# Nanobody substitutions against small ribosomal subunit protein bS20

Target, bacterial small ribosomal subunit protein bS20: MPNIQSAKKRLRQSLVRRGRNRSAKSTIKTAIKRLQASVQAKEFDAARAQLTSLSKLLDQTASKGIIHSNKASRTKSRLSHFVKKAAAA

Starting nanobody, numbered sequentially like the target: QVQLQESGGGLVQAGGSLRLSCAGSGREFWKYSPAWFRQAPGKEREFVSSIHWALGLTVYRDSVKGRFTIARDNAANAVYLQMNSLKPEDTAVYYCAARPSPGGLRYWGQGTQVTVSS

A model of the two together, with the target as the first chain:
Amino acid sequence: MPNIQSAKKRLRQSLVRRGRNRSAKSTIKTAIKRLQASVQAKEFDAARAQLTSLSKLLDQTASKGIIHSNKASRTKSRLSHFVKKAAAA
Amino acid sequence: QVQLQESGGGLVQAGGSLRLSCAGSGREFWKYSPAWFRQAPGKEREFVSSIHWALGLTVYRDSVKGRFTIARDNAANAVYLQMNSLKPEDTAVYYCAARPSPGGLRYWGQGTQVTVSS
Repeated sequence: MPNIQSAKKRLRQSLVRRGRNRSAKSTIKTAIKRLQASVQAKEFDAARAQLTSLSKLLDQTASKGIIHSNKASRTKSRLSHFVKKAAAA
Repeated sequence: QVQLQESGGGLVQAGGSLRLSCAGSGREFWKYSPAWFRQAPGKEREFVSSIHWALGLTVYRDSVKGRFTIARDNAANAVYLQMNSLKPEDTAVYYCAARPSPGGLRYWGQGTQVTVSS
């Protein structure tokens, strides 16, 4: 039978987890914006370095269950093609 | 306008360390995700590292990852590049750079020479 202290512990852990998930998603969004800005400025070596870092962040975030692995894979693929096409133009 | 001043360059033996500093003027420096670039003689300028000022999100070119560390100091309005395990191929003029807006022109410091001898 769970006691009141066990329920309080679960609530605290849930609030911490929710805050980390929100922060992780916001960090991904910011990293995508920075990649897009580098591409817009035609700084393609910076964009490639940013893509490598963002790909690792997406994989780490998916492994923690914060985003679905399919979302991480699709996002990596779309951003990689975006950088490749912009660099070839 | 953002004004950037690099310091900390010099001559070091391979395997050694150096710490570069970049002081930015004005609070707008913080919005522009300061970055380090380098240029070896006869080569084009290349990206080394950047940091998102607010989030601390760091980016490194692959060839320096694990050896170089970018860090910010909000109180000093400065950014640093700690360079460890230096190699002769790291020899270059290192530039601090910032961009006033996404897709806008970069502002560049004067550069600081780093020479790594074997």

All structures and binding outcomes on this page are computed by a structure prediction model; no assay has measured any of them.

## Leucine 57 to proline, arginine 99 to lysine, proline 102 to aspartate

As a variant of the reference, here the starting nanobody, the triple mutant is predicted to be a much weaker binder of the target. In the reference, Arg99 in CDR3 forms a salt bridge with the target's Glu43, while Leu57 in CDR2 and Pro102 in CDR3 make only slight contacts. The model no longer places the mutant with confidence, so its new contacts can't be read. Proline's rigidity may disturb CDR2, but the three substitutions can't be separated. The reference stays.

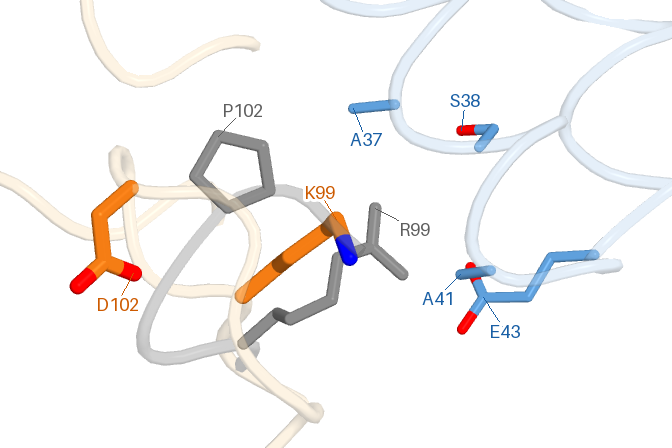
Arginine 99 to lysine and proline 102 to aspartate, laid over the earlier pose near the target's Ala37, Ser38, Ala41 and Glu43, with the old side chains gray, the new ones orange and the target blue. Only one of the repeated predictions is pictured each time, with dashes for its possible hydrogen bonds; a bond that most other predictions lack is treated as absent in the text.

## Glycine 104 to asparagine

When asparagine replaces glycine 104 in the reference, predicted binding to the target is improved. Neither residue has a steady contact with the target, so the contacts don't explain the gain. Asparagine is less flexible than glycine, and a steadier CDR3 is one possible reason. This mutant becomes the reference.

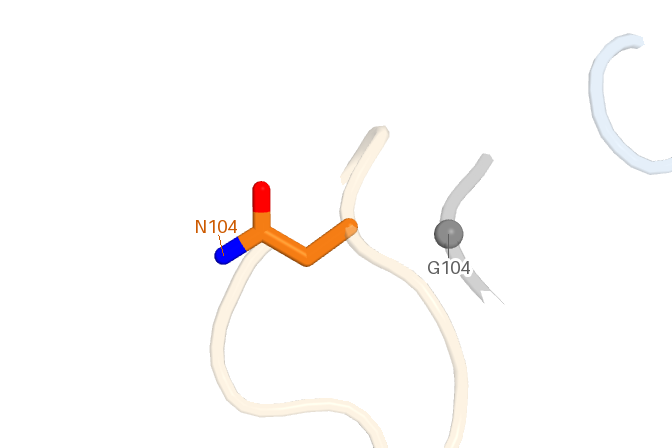
Glycine 104 to asparagine in CDR3, with no target residue close enough to be drawn.

## Serine 101 to alanine

For the nanobody in complex with the target, serine 101 to alanine is predicted to be an affinity-neutral change. This CDR3 side chain has no steady target contact before or after, so losing its small hydroxyl probably costs nothing at the interface. The reference keeps Ser101.

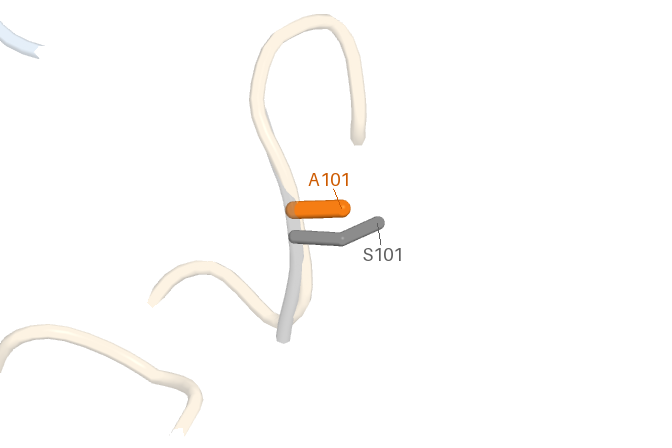
Serine 101 to alanine in CDR3, with no target residue close enough to be drawn.

## Leucine 57 to alanine, proline 102 to glutamine, glycine 103 to leucine

So here's the deal with this triple mutant: it is predicted to bind the target much worse. In the reference, Leu57 rests against the target's Ala31 and Pro102 against Ala37, with Gly103 just reaching Gln40. The mutant has no reliable predicted placement. Shrinking Leu57 to alanine removes greasy surface, a plausible part of the loss, though the trial doesn't isolate it. None of the three is kept.

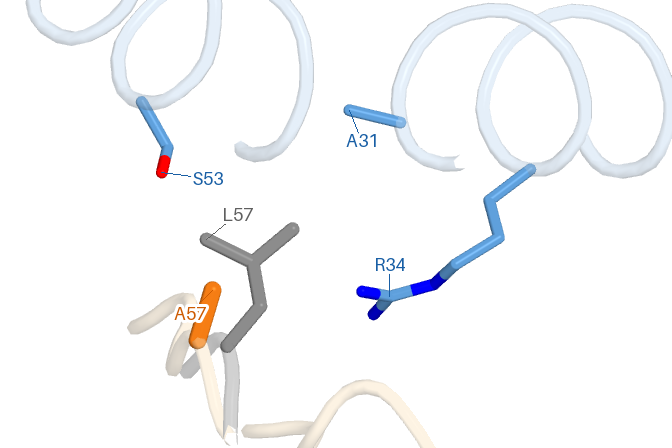
Leucine 57 to alanine, laid over the earlier pose near the target's Ala31, Arg34 and Ser53.

## Proline 102 to aspartate

As a variant of the reference, the proline 102 to aspartate mutant is predicted to be a weaker binder of the target. Pro102 lies against the target's Ala37; Asp102 has no steady contact. Asn104 now reaches Gln40, but that doesn't make up the difference. The likely reason is that a charged side chain is a poor substitute for proline beside a small nonpolar alanine. Pro102 stays.

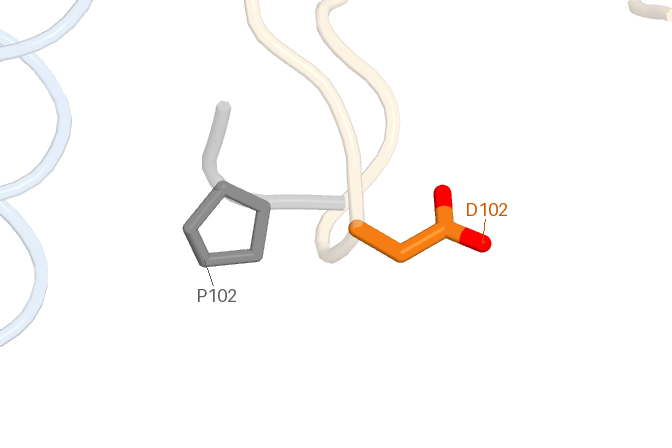
Proline 102 to aspartate, with the old binder laid over the new pose and no target residue close enough to be drawn.

## Serine 33 to arginine

When arginine replaces serine 33 in the reference, predicted binding to the target is greatly weakened. Ser33, in CDR1, touches the target's Arg34 and hydrogen-bonds to it. With arginine there, the model finds no placement it trusts. Two positive charges would be brought together, and their repulsion, along with arginine's bulk, probably accounts for the loss. Ser33 stays.

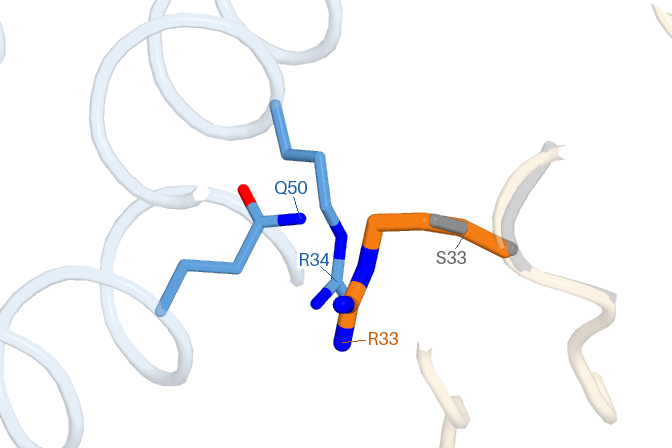
Serine 33 to arginine, laid over the earlier pose near the target's Arg34 and Gln50.

## Arginine 106 to lysine

For the nanobody in complex with the target, arginine 106 to lysine is predicted to be a strongly affinity-reducing change. Arg106, late in CDR3, lies along the target's Glu43 and forms a salt bridge with it. Lysine has the same charge, yet the predicted complex loses its confident placement. Charge alone is evidently not enough; arginine's broader, flat charged group may be what matters. Arg106 stays.

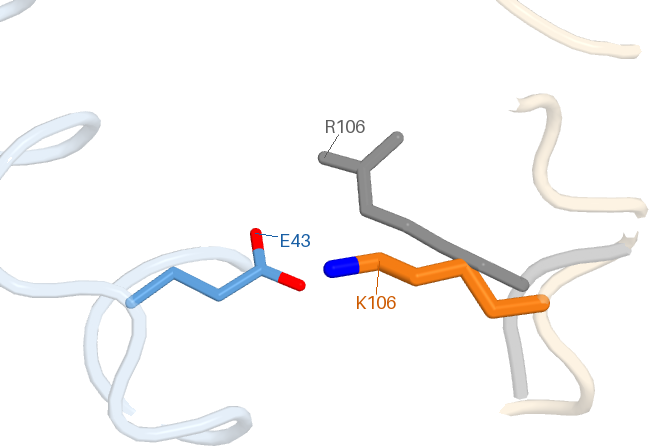
Arginine 106 to lysine, laid over the earlier pose near the target's Glu43.

## Alanine 54 to serine

So here's the deal with the alanine 54 to serine mutant: it is predicted to bind the target about the same. This CDR2 residue has no steady contact with the target in either form, so a small added hydroxyl has little to act on. The reference keeps Ala54.

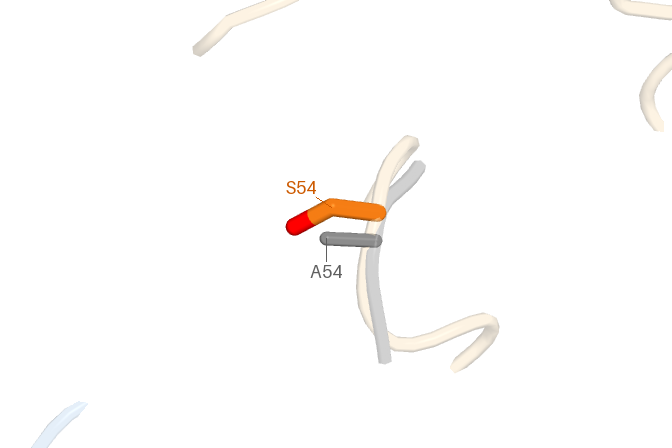
Alanine 54 to serine in CDR2, with no target residue close enough to be drawn.

## Serine 33 to glutamate, histidine 52 to phenylalanine, leucine 57 to phenylalanine

As a variant of the reference, this triple mutant is predicted to be a stronger binder of the target. Glu33 still lies against the target's Arg34, now with an opposite charge. In CDR2, Phe52 keeps His52's contacts with Thr30 and Arg34 and adds Ala31. Phe57 extends Leu57's contact with Ala31 to Thr27, Ser53 and Leu57 of the target. Leu55 loses its contact with Thr30. The larger aromatic surface probably helps, but the gain belongs to the set. All three substitutions enter the reference.

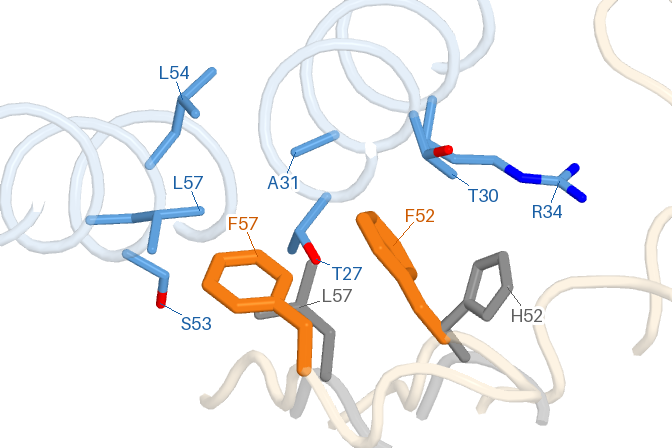
Leucine 57 to phenylalanine and histidine 52 to phenylalanine, near the target's Thr27, Thr30, Ala31, Arg34, Ser53, Leu54 and Leu57.

## Glutamate 33 to glutamine, phenylalanine 52 to valine, serine 101 to tryptophan

When these three substitutions are introduced into the reference, predicted binding to the target is greatly weakened. Glu33 and Phe52 both rest against the target's Arg34, and Phe52 also covers Thr30 and Ala31; Ser101 only grazes Arg34. The mutant has no dependable predicted pose. It gives up a negative charge and an aromatic ring and adds a bulky tryptophan, and any of these could contribute. The reference stays.

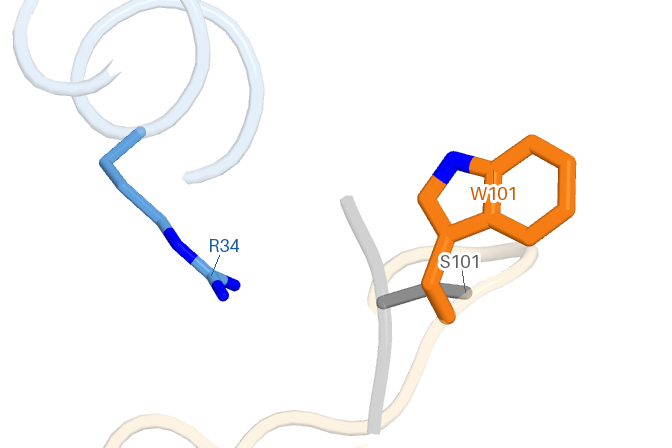
Serine 101 to tryptophan, laid over the earlier pose near the target's Arg34.

## Phenylalanine 52 to tyrosine, proline 102 to aspartate, arginine 106 to glutamine

For the nanobody in complex with the target, this triple mutant is predicted to be an affinity-reducing change. Tyr52 keeps all of Phe52's contacts: Thr30, Ala31 and Arg34. Asp102 loses Pro102's light touch on Lys33, Arg34 and Ala37. Gln106 replaces the salt bridge to the target's Glu43 with a hydrogen bond. Losing that charge pairing is the likeliest cause, though the substitutions came together. The reference stays.

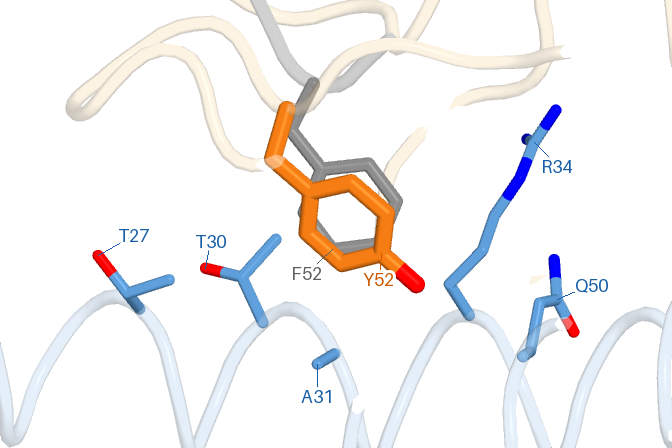
Phenylalanine 52 to tyrosine, near the target's Thr27, Thr30, Ala31, Arg34 and Gln50.

## Phenylalanine 52 to arginine

So here's the deal with the phenylalanine 52 to arginine mutant: it is predicted to bind the target worse. Arg52 still lies against Thr30 but loses the contact with Ala31, and its positive charge sits close to the target's Arg34. Repulsion between the two, plus the lost nonpolar contact, fits the result. Phe52 stays.

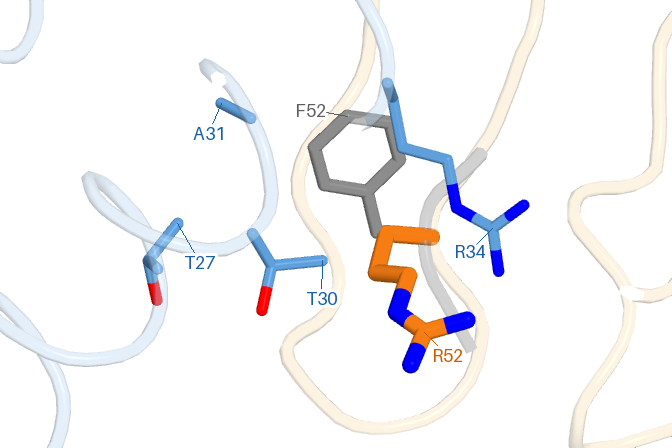
Phenylalanine 52 to arginine, near the target's Thr27, Thr30, Ala31 and Arg34.

## Tryptophan 53 to glycine

As a variant of the reference, the tryptophan 53 to glycine mutant is predicted to be a stronger binder of the target. Position 53, in CDR2, has no steady target contact in either form. The changes are elsewhere: Val59 reaches Ser53, Arg99 hydrogen-bonds to Ser38 and Asn104 settles against Ala37, while Leu55 leaves Thr27. Removing a bulky side chain may let the nanobody settle closer, but the contacts don't prove it. Gly53 enters the reference.

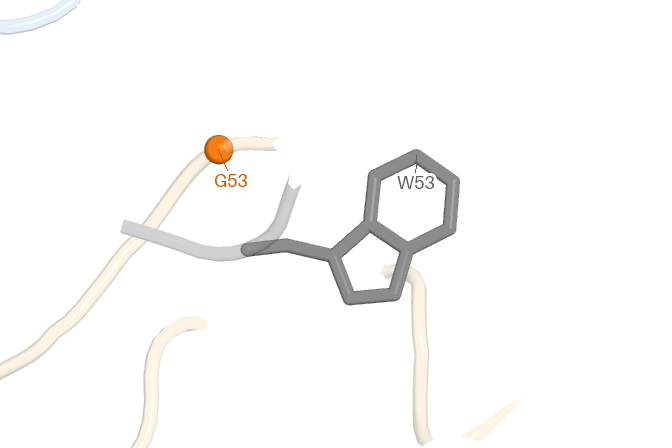
Tryptophan 53 to glycine in CDR2, with no target residue close enough to be drawn.

## Arginine 99 to tyrosine

When tyrosine replaces arginine 99 in the reference, predicted binding to the target is weakened. Arg99 touches Ala37, hydrogen-bonds to Ser38 and forms a salt bridge with Glu43. Tyr99 lies against Arg34 instead, and the neighboring contacts of Phe52 with Arg34 and Asn104 with Ala37 disappear. Pro102 gains Lys33. Tyrosine has no positive charge to offer Glu43, which probably explains much of the loss. Arg99 stays.

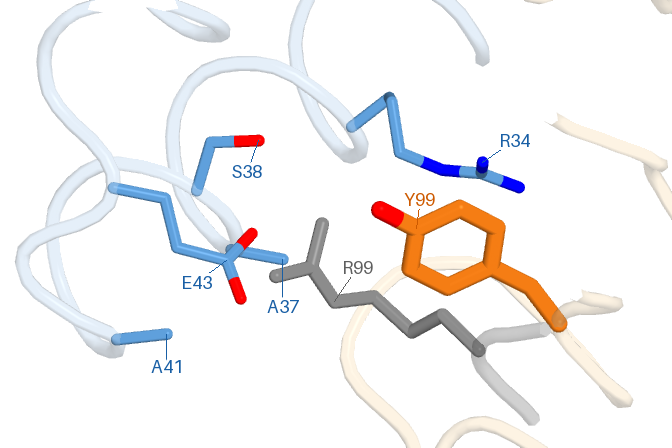
Arginine 99 to tyrosine, near the target's Arg34, Ala37, Ser38, Ala41 and Glu43.

## Proline 100 to glutamate, proline 102 to aspartate, leucine 105 to arginine

For the nanobody in complex with the target, this CDR3 triple mutant is predicted to be an affinity-neutral change. The backbone of residue 100 hydrogen-bonds to the target's Arg34 with either side chain, and the backbone of Ser101 adds another such bond. Asp102 only brushes Arg34, and residue 105 has no steady contact. Phe57 loses Ala31, which may offset the gain. The reference stays.

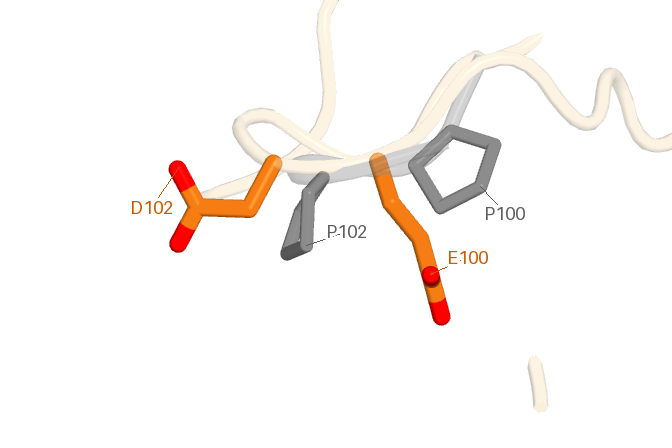
Proline 100 to glutamate and proline 102 to aspartate in CDR3, with no target residue close enough to be drawn.

## Leucine 55 to glutamate

So here's the deal with the leucine 55 to glutamate mutant: it is predicted to bind the target about the same. Leu55, in CDR2, only grazes the target's Ser23, whereas Glu55 hydrogen-bonds to it. Arg99 also comes to rest against Arg34. One new polar contact in place of a faint one seems to add little overall. Leu55 stays.

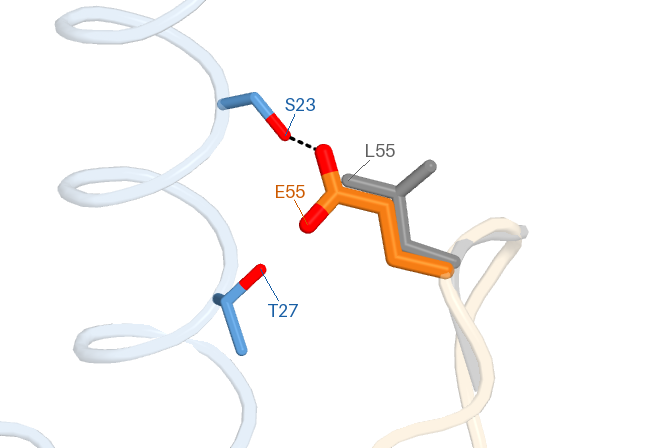
Leucine 55 to glutamate, near the target's Ser23 and Thr27.

## Proline 102 to aspartate, in the current reference

As a variant of the reference, the proline 102 to aspartate mutant is now predicted to be an equally effective binder of the target. The same substitution was costly earlier, when Pro102 lay against Ala37. In this reference Pro102 has no steady contact, so there is probably less to lose, and the backbone of Ser101 gains a hydrogen bond to Arg34. Pro102 stays.

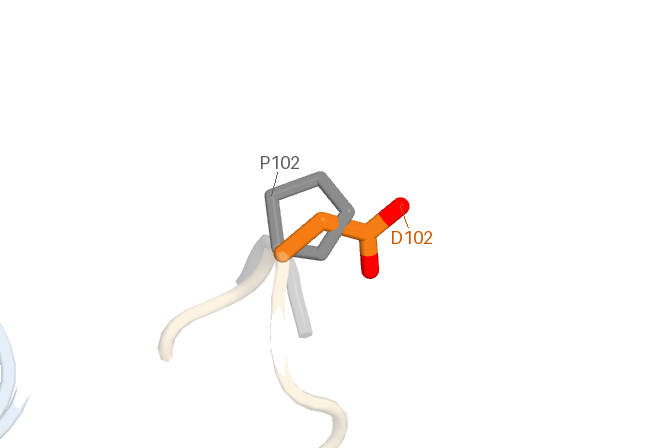
Proline 102 to aspartate in the current reference, with no target residue close enough to be drawn.

## Phenylalanine 52 to leucine

When leucine replaces phenylalanine 52 in the reference, predicted binding to the target is left essentially unchanged. Leu52 keeps the contacts with Thr30, Ala31 and Arg34. A sizeable nonpolar side chain seems to be enough here, with or without an aromatic ring. Phe52 stays.

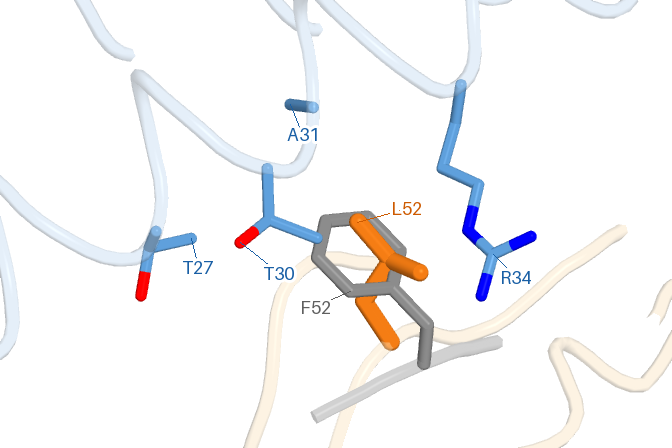
Phenylalanine 52 to leucine, near the target's Thr27, Thr30, Ala31 and Arg34.

## Arginine 106 to tyrosine

For the nanobody in complex with the target, arginine 106 to tyrosine is predicted to be an affinity-reducing change. Tyr106 only skims Glu43, and the salt bridge is gone. Arg99 loses its own salt bridge with Glu43 too, and shifts toward Arg34. An uncharged ring can't replace arginine's pairing with the acidic residue. Arg106 stays.

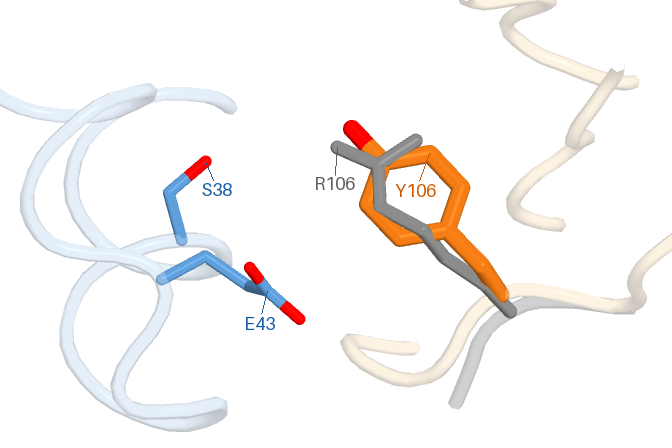
Arginine 106 to tyrosine, near the target's Ser38 and Glu43.

## The final design

The best design is the last reference, which carries serine 33 to glutamate, histidine 52 to phenylalanine, tryptophan 53 to glycine, leucine 57 to phenylalanine and glycine 104 to asparagine. It is predicted to bind far better than the starting nanobody, in a confidently modelled pose.

Final nanobody: QVQLQESGGGLVQAGGSLRLSCAGSGREFWKYEPAWFRQAPGKEREFVSSIFGALGFTVYRDSVKGRFTIARDNAANAVYLQMNSLKPEDTAVYYCAARPSPGNLRYWGQGTQVTVSS

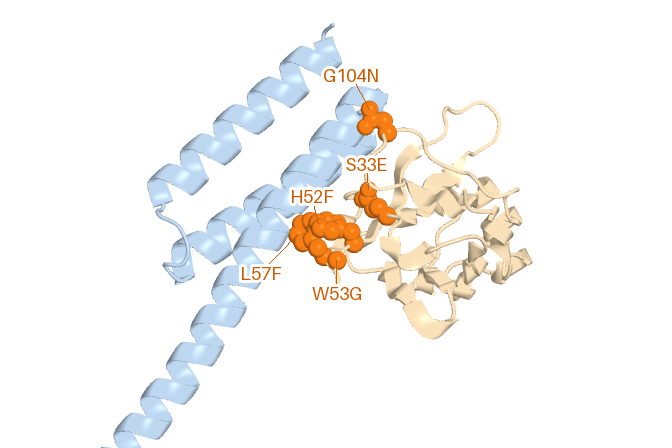
The whole final complex, with the target pale blue, the nanobody pale orange and the side chains that differ from the start shown as orange spheres.

## What this target wants from a binder

The predictions favor a nanobody that matches both charges and nonpolar patches on the target's helices. The acidic Glu43 wants arginine at positions 99 and 106. At 106, lysine, tyrosine and a set containing glutamine all fare worse; at 99, tyrosine does, as does a set containing lysine.

The target's Arg34 disfavors added positive charge: arginine is costly at both 33 and 52. Glutamate at 33 forms a salt bridge with Arg34 in the final model, though it was only tested alongside other substitutions.

CDR2 should cover Thr27, Thr30 and Ala31 with nonpolar bulk. Phenylalanine and leucine serve equally at 52. Phenylalanine at 57 arrived in a favorable set, while alanine and proline there appeared only in unfavorable ones. In the framework, Phe47 lies against Asp45, Ala46 and Ala49 throughout, but it was never varied.

Positions without direct contact still deserve testing: glycine at 53 and asparagine at 104 are both predicted to help, for reasons the contacts leave open. Position 102 shows that context matters, since aspartate is costly when proline touches Ala37 and harmless when it doesn't. Small changes at 54 and 101 do little, and tryptophan at 101 is best avoided, with the caution that it was never tried alone.